Side-chain swaps in an antibody Fv against a bacterial DUF3764 protein

The target is a bacterial DUF3764 domain-containing protein.

Target sequence: MRLLMNAELSKTYADWKKVYDGHKWARDEANMKEILVGWCEEDQRIHVCFEVESMEVMEKFMEKHAEVIASSGHKQETTVVKILSDS

Starting Fv, with heavy (HC) and light (LC) chains each numbered sequentially: VH: QVQLVESGGGVVRPGRSLRLSCAASGFSMVFYTFNWVRQAPGKGLEWVAYISMDSKTKYYRDSVKGRFTISRDDSKNTLYLQMNSLRTEDTAVYYCARAFAFYLPRGNLYDLLSVWGLGTTVTVSS VL: DIVMTQSPLSLSVTPGEPASISCRSSQSLVNSDGNNYLDWYLQKPGHSPQLLIYLASKRFSGVPDRFSGSGSGTEYTLKISRVEAEDVGVYYCMQQYEWPLTFGQGTKLEIK

All structures and outcomes described here are computational predictions, and none has been tested by experiment.

The first design, LC L55Y in CDR-L2, is predicted to impair binding relative to the start, which remains the incumbent. The leucine only grazes target M55. With tyrosine the complex cannot be modelled reliably, so a poor fit of the larger ring is only a conjecture.

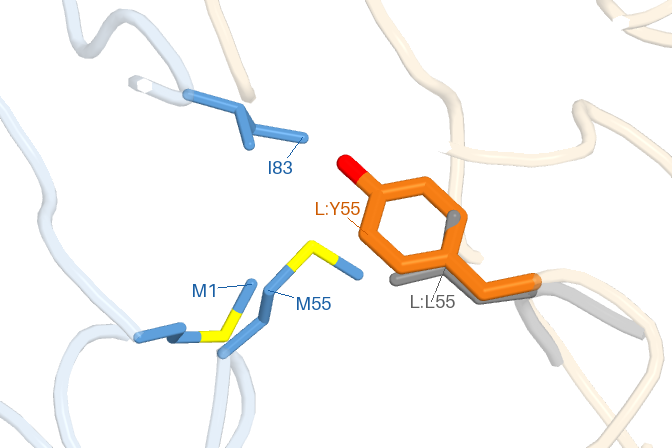
LC L55Y overlaid on the incumbent's pose near target M1, M55 and I83, with the old side chain gray, the new one orange and target residues blue. Only one of the repeated predictions is pictured each time, with dashes for its possible hydrogen bonds; some don't hold up in repeat predictions, and the text doesn't count them.

The framework swap LC Y54H leaves predicted binding about the same and is not kept. The tyrosine lies against target M55 and E56 and hydrogen-bonds to E56, whereas histidine just brushes both. A smaller aromatic ring seems adequate here, even without that bond.

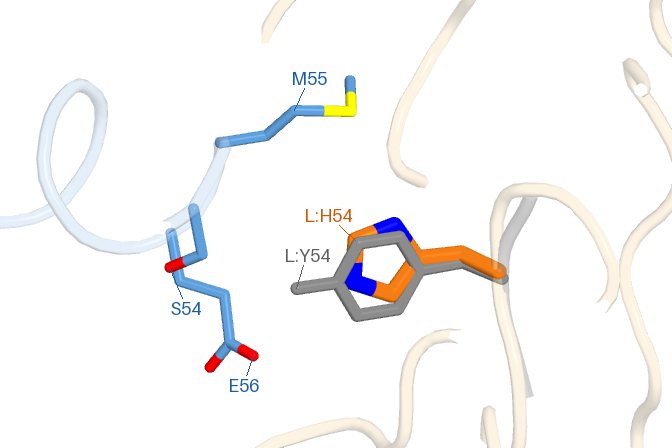
LC Y54H beside target S54, M55 and E56.

With HC F100W in CDR-H3, the Fv is expected to be a weaker binder. The phenylalanine sits against target M58, E59, M62 and V81, a mostly hydrophobic patch. Tryptophan may be too bulky for it, although the design yields no dependable pose in which to check this.

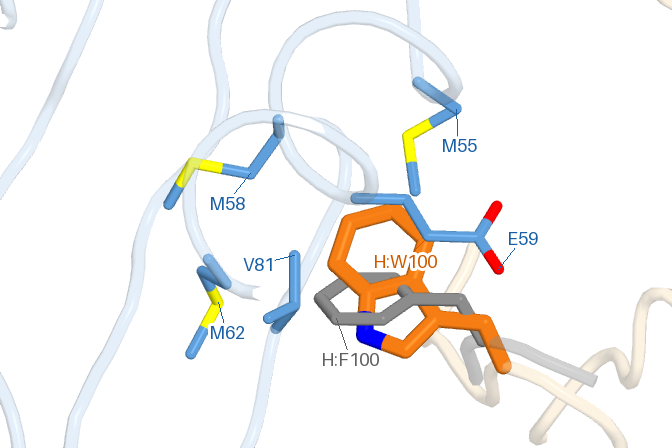
HC F100W among target M55, M58, E59, M62 and V81.

LC Y54K is expected to reduce affinity sharply. Lysine could in principle pair with target E56, but it gives up the ring that rests on that residue and on target M55, and no binding mode is predicted with confidence. A complementary charge appears to be a poor substitute for the ring.

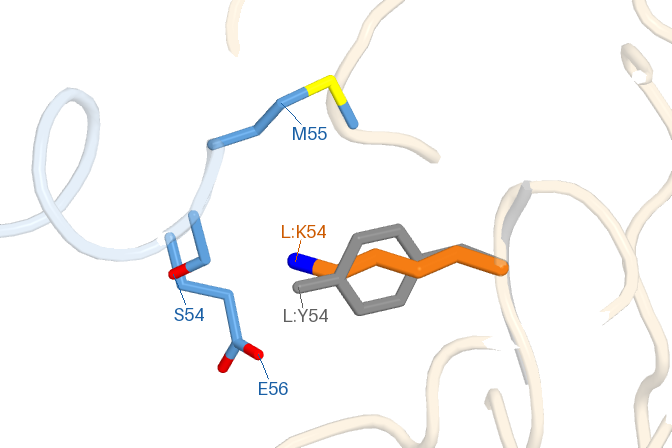
LC Y54K superposed on the incumbent's pose, with target S54, M55 and E56.

In CDR-H1, HC F31D is predicted to impair binding severely. The phenylalanine contacts target M62, A66, I69 and Q76, all in helices. The variant's placement is uncertain, but a short, charged aspartate would presumably cover little of this largely nonpolar surface and be costly to bury.

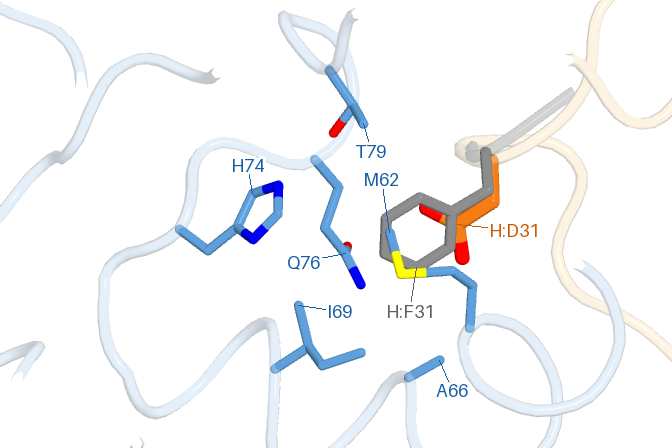
HC F31D overlaid on the incumbent's pose, with target M62, A66, I69, H74, Q76 and T79.

By the score, LC L55M is level with the incumbent, so leucine stays. The faint contact with target M55 gives way to no lasting contact at all, while HC P105 comes to rest on target I83. This peripheral position seems to accept a flexible aliphatic chain more readily than tyrosine.

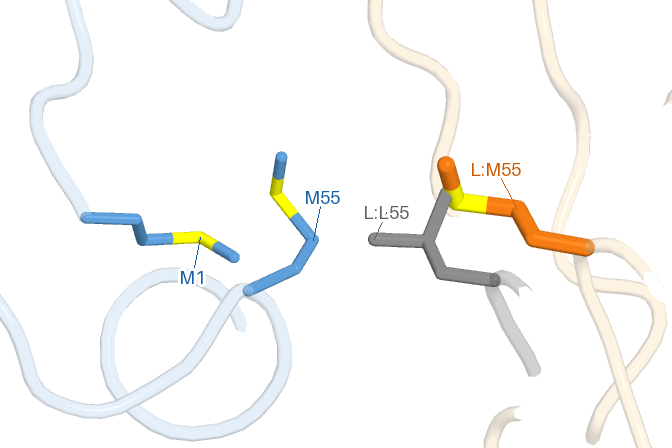
LC L55M near target M1 and M55.

Little change in affinity is expected from LC S61D in CDR-L2, and it is not carried forward. The backbone hydrogen bond to target E56 persists, while the serine's side-chain bond to E56 is replaced by a salt bridge from aspartate to target K60. The two polar interactions may be of similar worth.

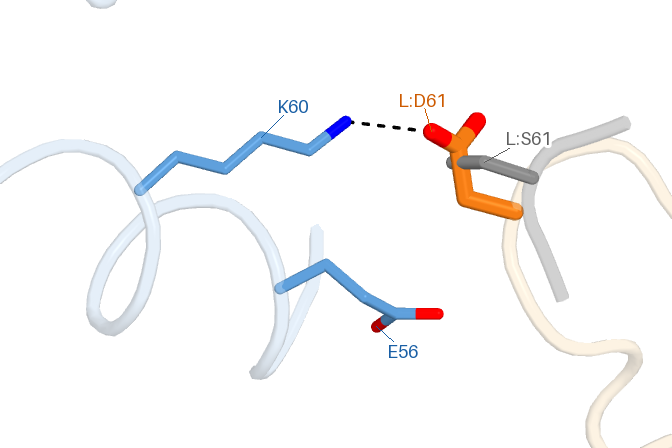
LC S61D with target E56 and K60.

The neighbouring swap LC F60Y is predicted to improve binding greatly, and this design becomes the incumbent. Phenylalanine leans only on target E56. Tyrosine keeps that contact, extends to target E59, and hydrogen-bonds to both E59 and K60. Elsewhere, HC V2 meets target E63, HC F31 reaches target T79, and HC Y32 exchanges its packing against target E59 for a bond to that residue's backbone. The added hydroxyl probably suits this charged helix because it supplies polar bonds without sacrificing the ring.

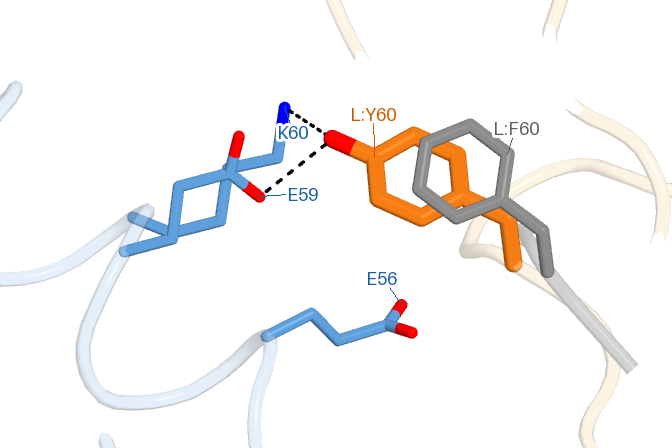
LC F60Y alongside target E56, E59 and K60.

Against the new incumbent, HC S114T in CDR-H3 is far inferior by the score. Threonine retains the serine's hydrogen bond to target E59 and also presses against that residue. However, HC Y32 loses its bonds to the backbone of target E59 and E63, and HC L112 parts from target E56. The extra methyl group may displace its neighbours from a closely fitted site.

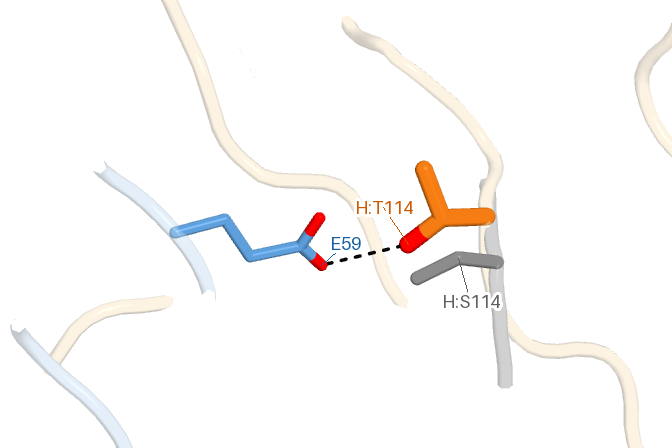
HC S114T next to target E59.

The design carrying HC Y32R in CDR-H1 is expected to be a much weaker binder. Arginine forms a salt bridge with target E63 in place of the tyrosine's hydrogen bonds to the backbone of E59 and E63. The bond from LC Y60 to target K60 also disappears, as does the contact of HC L112 with target E56. The new charge pair apparently cannot make up for the disrupted network.

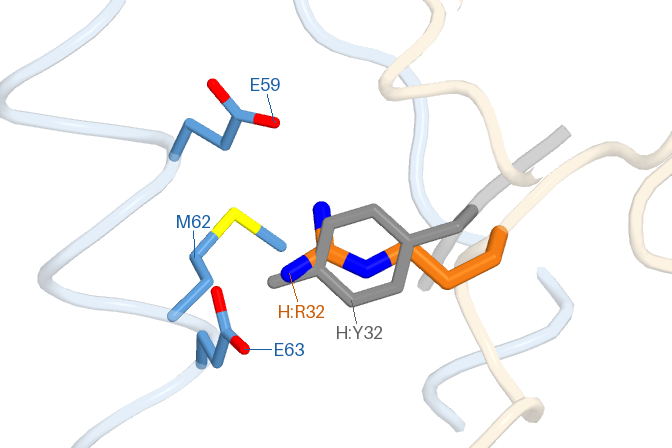
HC Y32R with target E59, M62 and E63.

A large reduction in affinity is expected from HC M53N in CDR-H2. Methionine only skims target E77 and T79, whereas asparagine hydrogen-bonds to the backbone of both. HC F102 and HC Y103 gain packing, but HC V30 leaves target E77 and HC Y32 loses its bond to the target E59 backbone. The contacts do not clearly account for so large a drop; the new bonds may fail to repay the cost of stripping water from the amide.

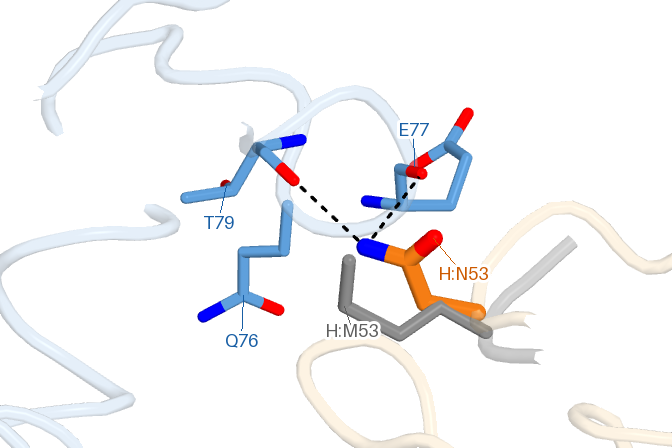
HC M53N near target Q76, E77 and T79.

LC Y60V is predicted to impair binding strongly. Valine scarcely reaches target E56 and makes none of the tyrosine's hydrogen bonds to target E59 and K60. HC Y32 also loses its bonds to the target backbone, although some new HC packing appears. Taken with the phenylalanine result, this suggests that the position benefits from a ring long enough to deliver a hydroxyl to the helix.

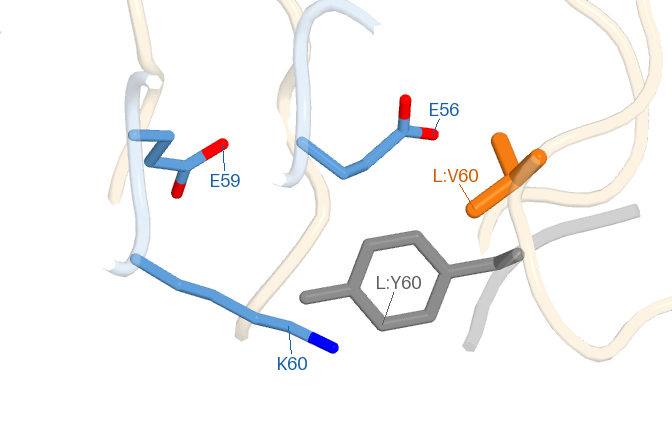
LC Y60V beside target E56, E59 and K60.

LC Y54E gives a design that is markedly inferior by the score. In the incumbent, tyrosine rests on target M55 and hydrogen-bonds to target E56. Glutamate still touches M55 and bonds to the backbone of both residues, but brings its negative charge close to that of E56, and HC Y32 again loses its backbone partners. Repulsion plausibly contributes. Since lysine also fares badly and histidine is tolerated, the broader preference seems to be for an uncharged aromatic ring.

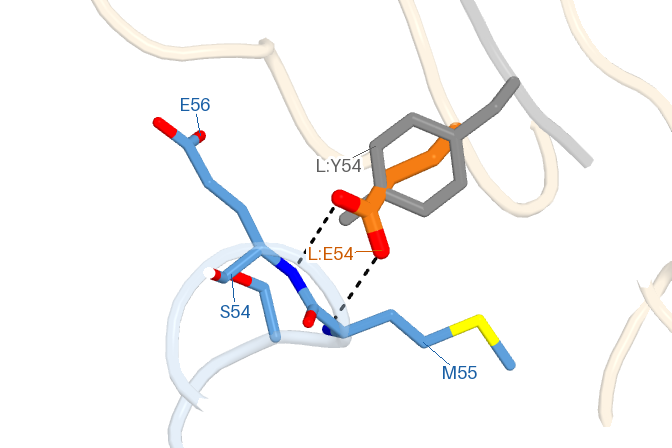
LC Y54E with target S54, M55 and E56.

HC D111Q in CDR-H3 is expected to enhance affinity, and it joins LC F60Y in the incumbent. Neither aspartate nor glutamine makes a persistent contact with the target. HC F100 shifts from target M62 and V81 toward target M55, which HC Y110 no longer contacts. These changes offer no clear explanation. Removing a negative charge may help against an acidic target surface, or may alter how the loop settles.

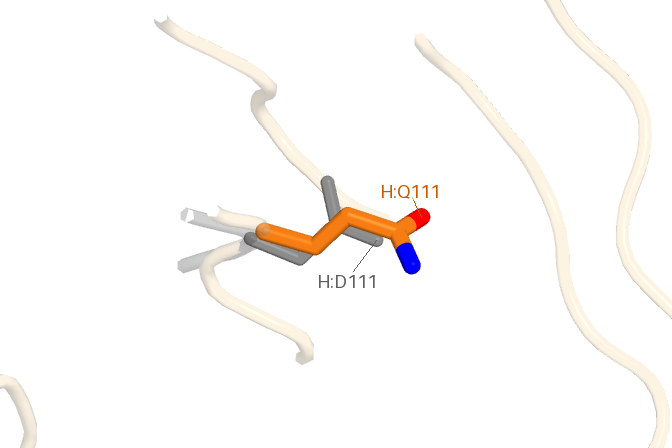
HC D111Q, with no target residue near enough to be drawn.

On this background, HC M53Q is predicted to impair binding. Like methionine, glutamine lies against target E77, and it adds a hydrogen bond to the backbone of target T79. HC F100 regains target M62 and V81, but HC V2 separates from target E63 and HC Y32 loses its bonds to the backbone of target E59 and E63. As with asparagine, an amide here may engage the target backbone at the expense of the fit elsewhere.

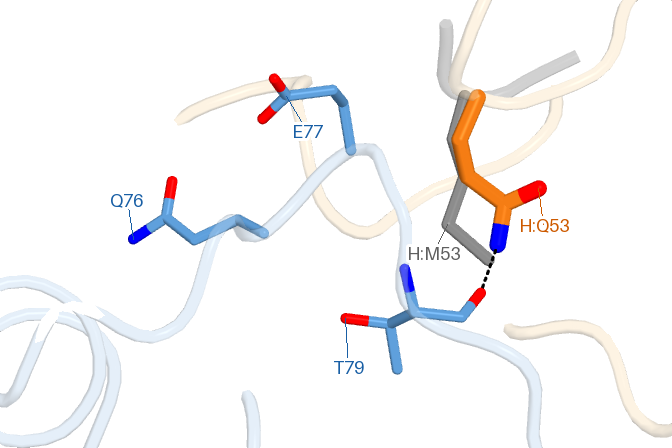
HC M53Q beside target Q76, E77 and T79.

With LC N35Y in CDR-L1, the Fv is expected to be a stronger binder, and the swap is retained. Asparagine has no stable contact with the target, while tyrosine just reaches target I83, in a strand. The ring may add a little nonpolar cover at the rim of the interface, though so light a touch is at best a partial explanation.

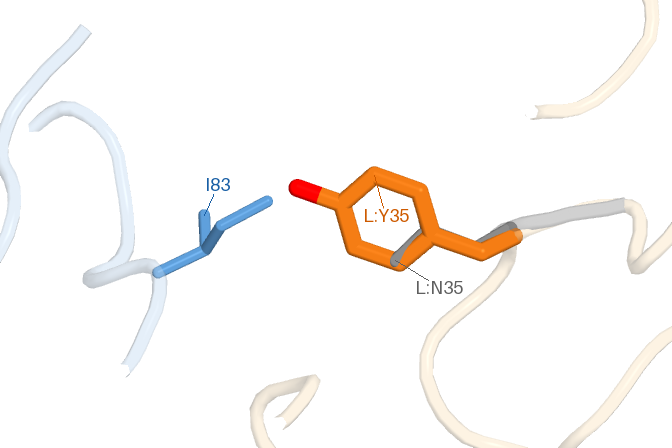
LC N35Y near target I83.

The best design overall combines LC F60Y, HC D111Q and LC N35Y. It is far superior to the start by the score, and its interface is predicted with confidence.

Final sequence: VH: QVQLVESGGGVVRPGRSLRLSCAASGFSMVFYTFNWVRQAPGKGLEWVAYISMDSKTKYYRDSVKGRFTISRDDSKNTLYLQMNSLRTEDTAVYYCARAFAFYLPRGNLYQLLSVWGLGTTVTVSS VL: DIVMTQSPLSLSVTPGEPASISCRSSQSLVNSDGYNYLDWYLQKPGHSPQLLIYLASKRYSGVPDRFSGSGSGTEYTLKISRVEAEDVGVYYCMQQYEWPLTFGQGTKLEIK

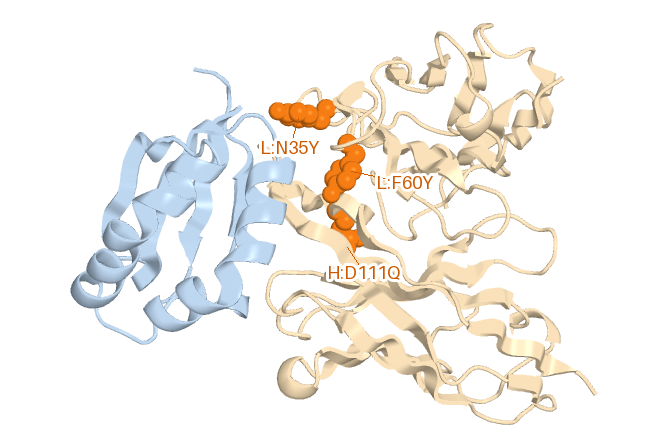
The whole final complex, with the target pale blue, the binder pale orange, and the side chains from LC F60Y, HC D111Q and LC N35Y as orange spheres.

Against this target, the predictions favor aromatic side chains over the hydrophobic surface. HC F31 covers target M62, A66 and I69, HC F100 covers target M55 and M58, and HC F102 spans target M55, V81 and I83. Next to them, HC Y103 pairs backbone to backbone with the target strand at V81 and I83. Of these binder positions, only HC F31 and HC F100 are probed by swaps.

Along the target's acidic helix, the predictions favor well-placed hydrogen bonds, mostly from hydroxyl groups. LC Y60 and the small HC S114 bond to target E59, HC Y32 to the backbone of target E59 and E63, and LC Y54 and the LC S61 backbone to target E56. HC R98, unchanged throughout, supplies salt bridges to target E59 and E63. At the margins, the preferences are methionine over an amide at HC 53, glutamine over aspartate at HC 111, and tyrosine over asparagine at LC 35.

The predictions disfavor either charge at LC 54, aspartate at HC 31, arginine at HC 32, a short aliphatic side chain at LC 60, and the added bulk of HC F100W, HC S114T and LC L55Y. They also caution against valuing a new hydrogen bond or salt bridge when it comes at the cost of the surrounding contacts.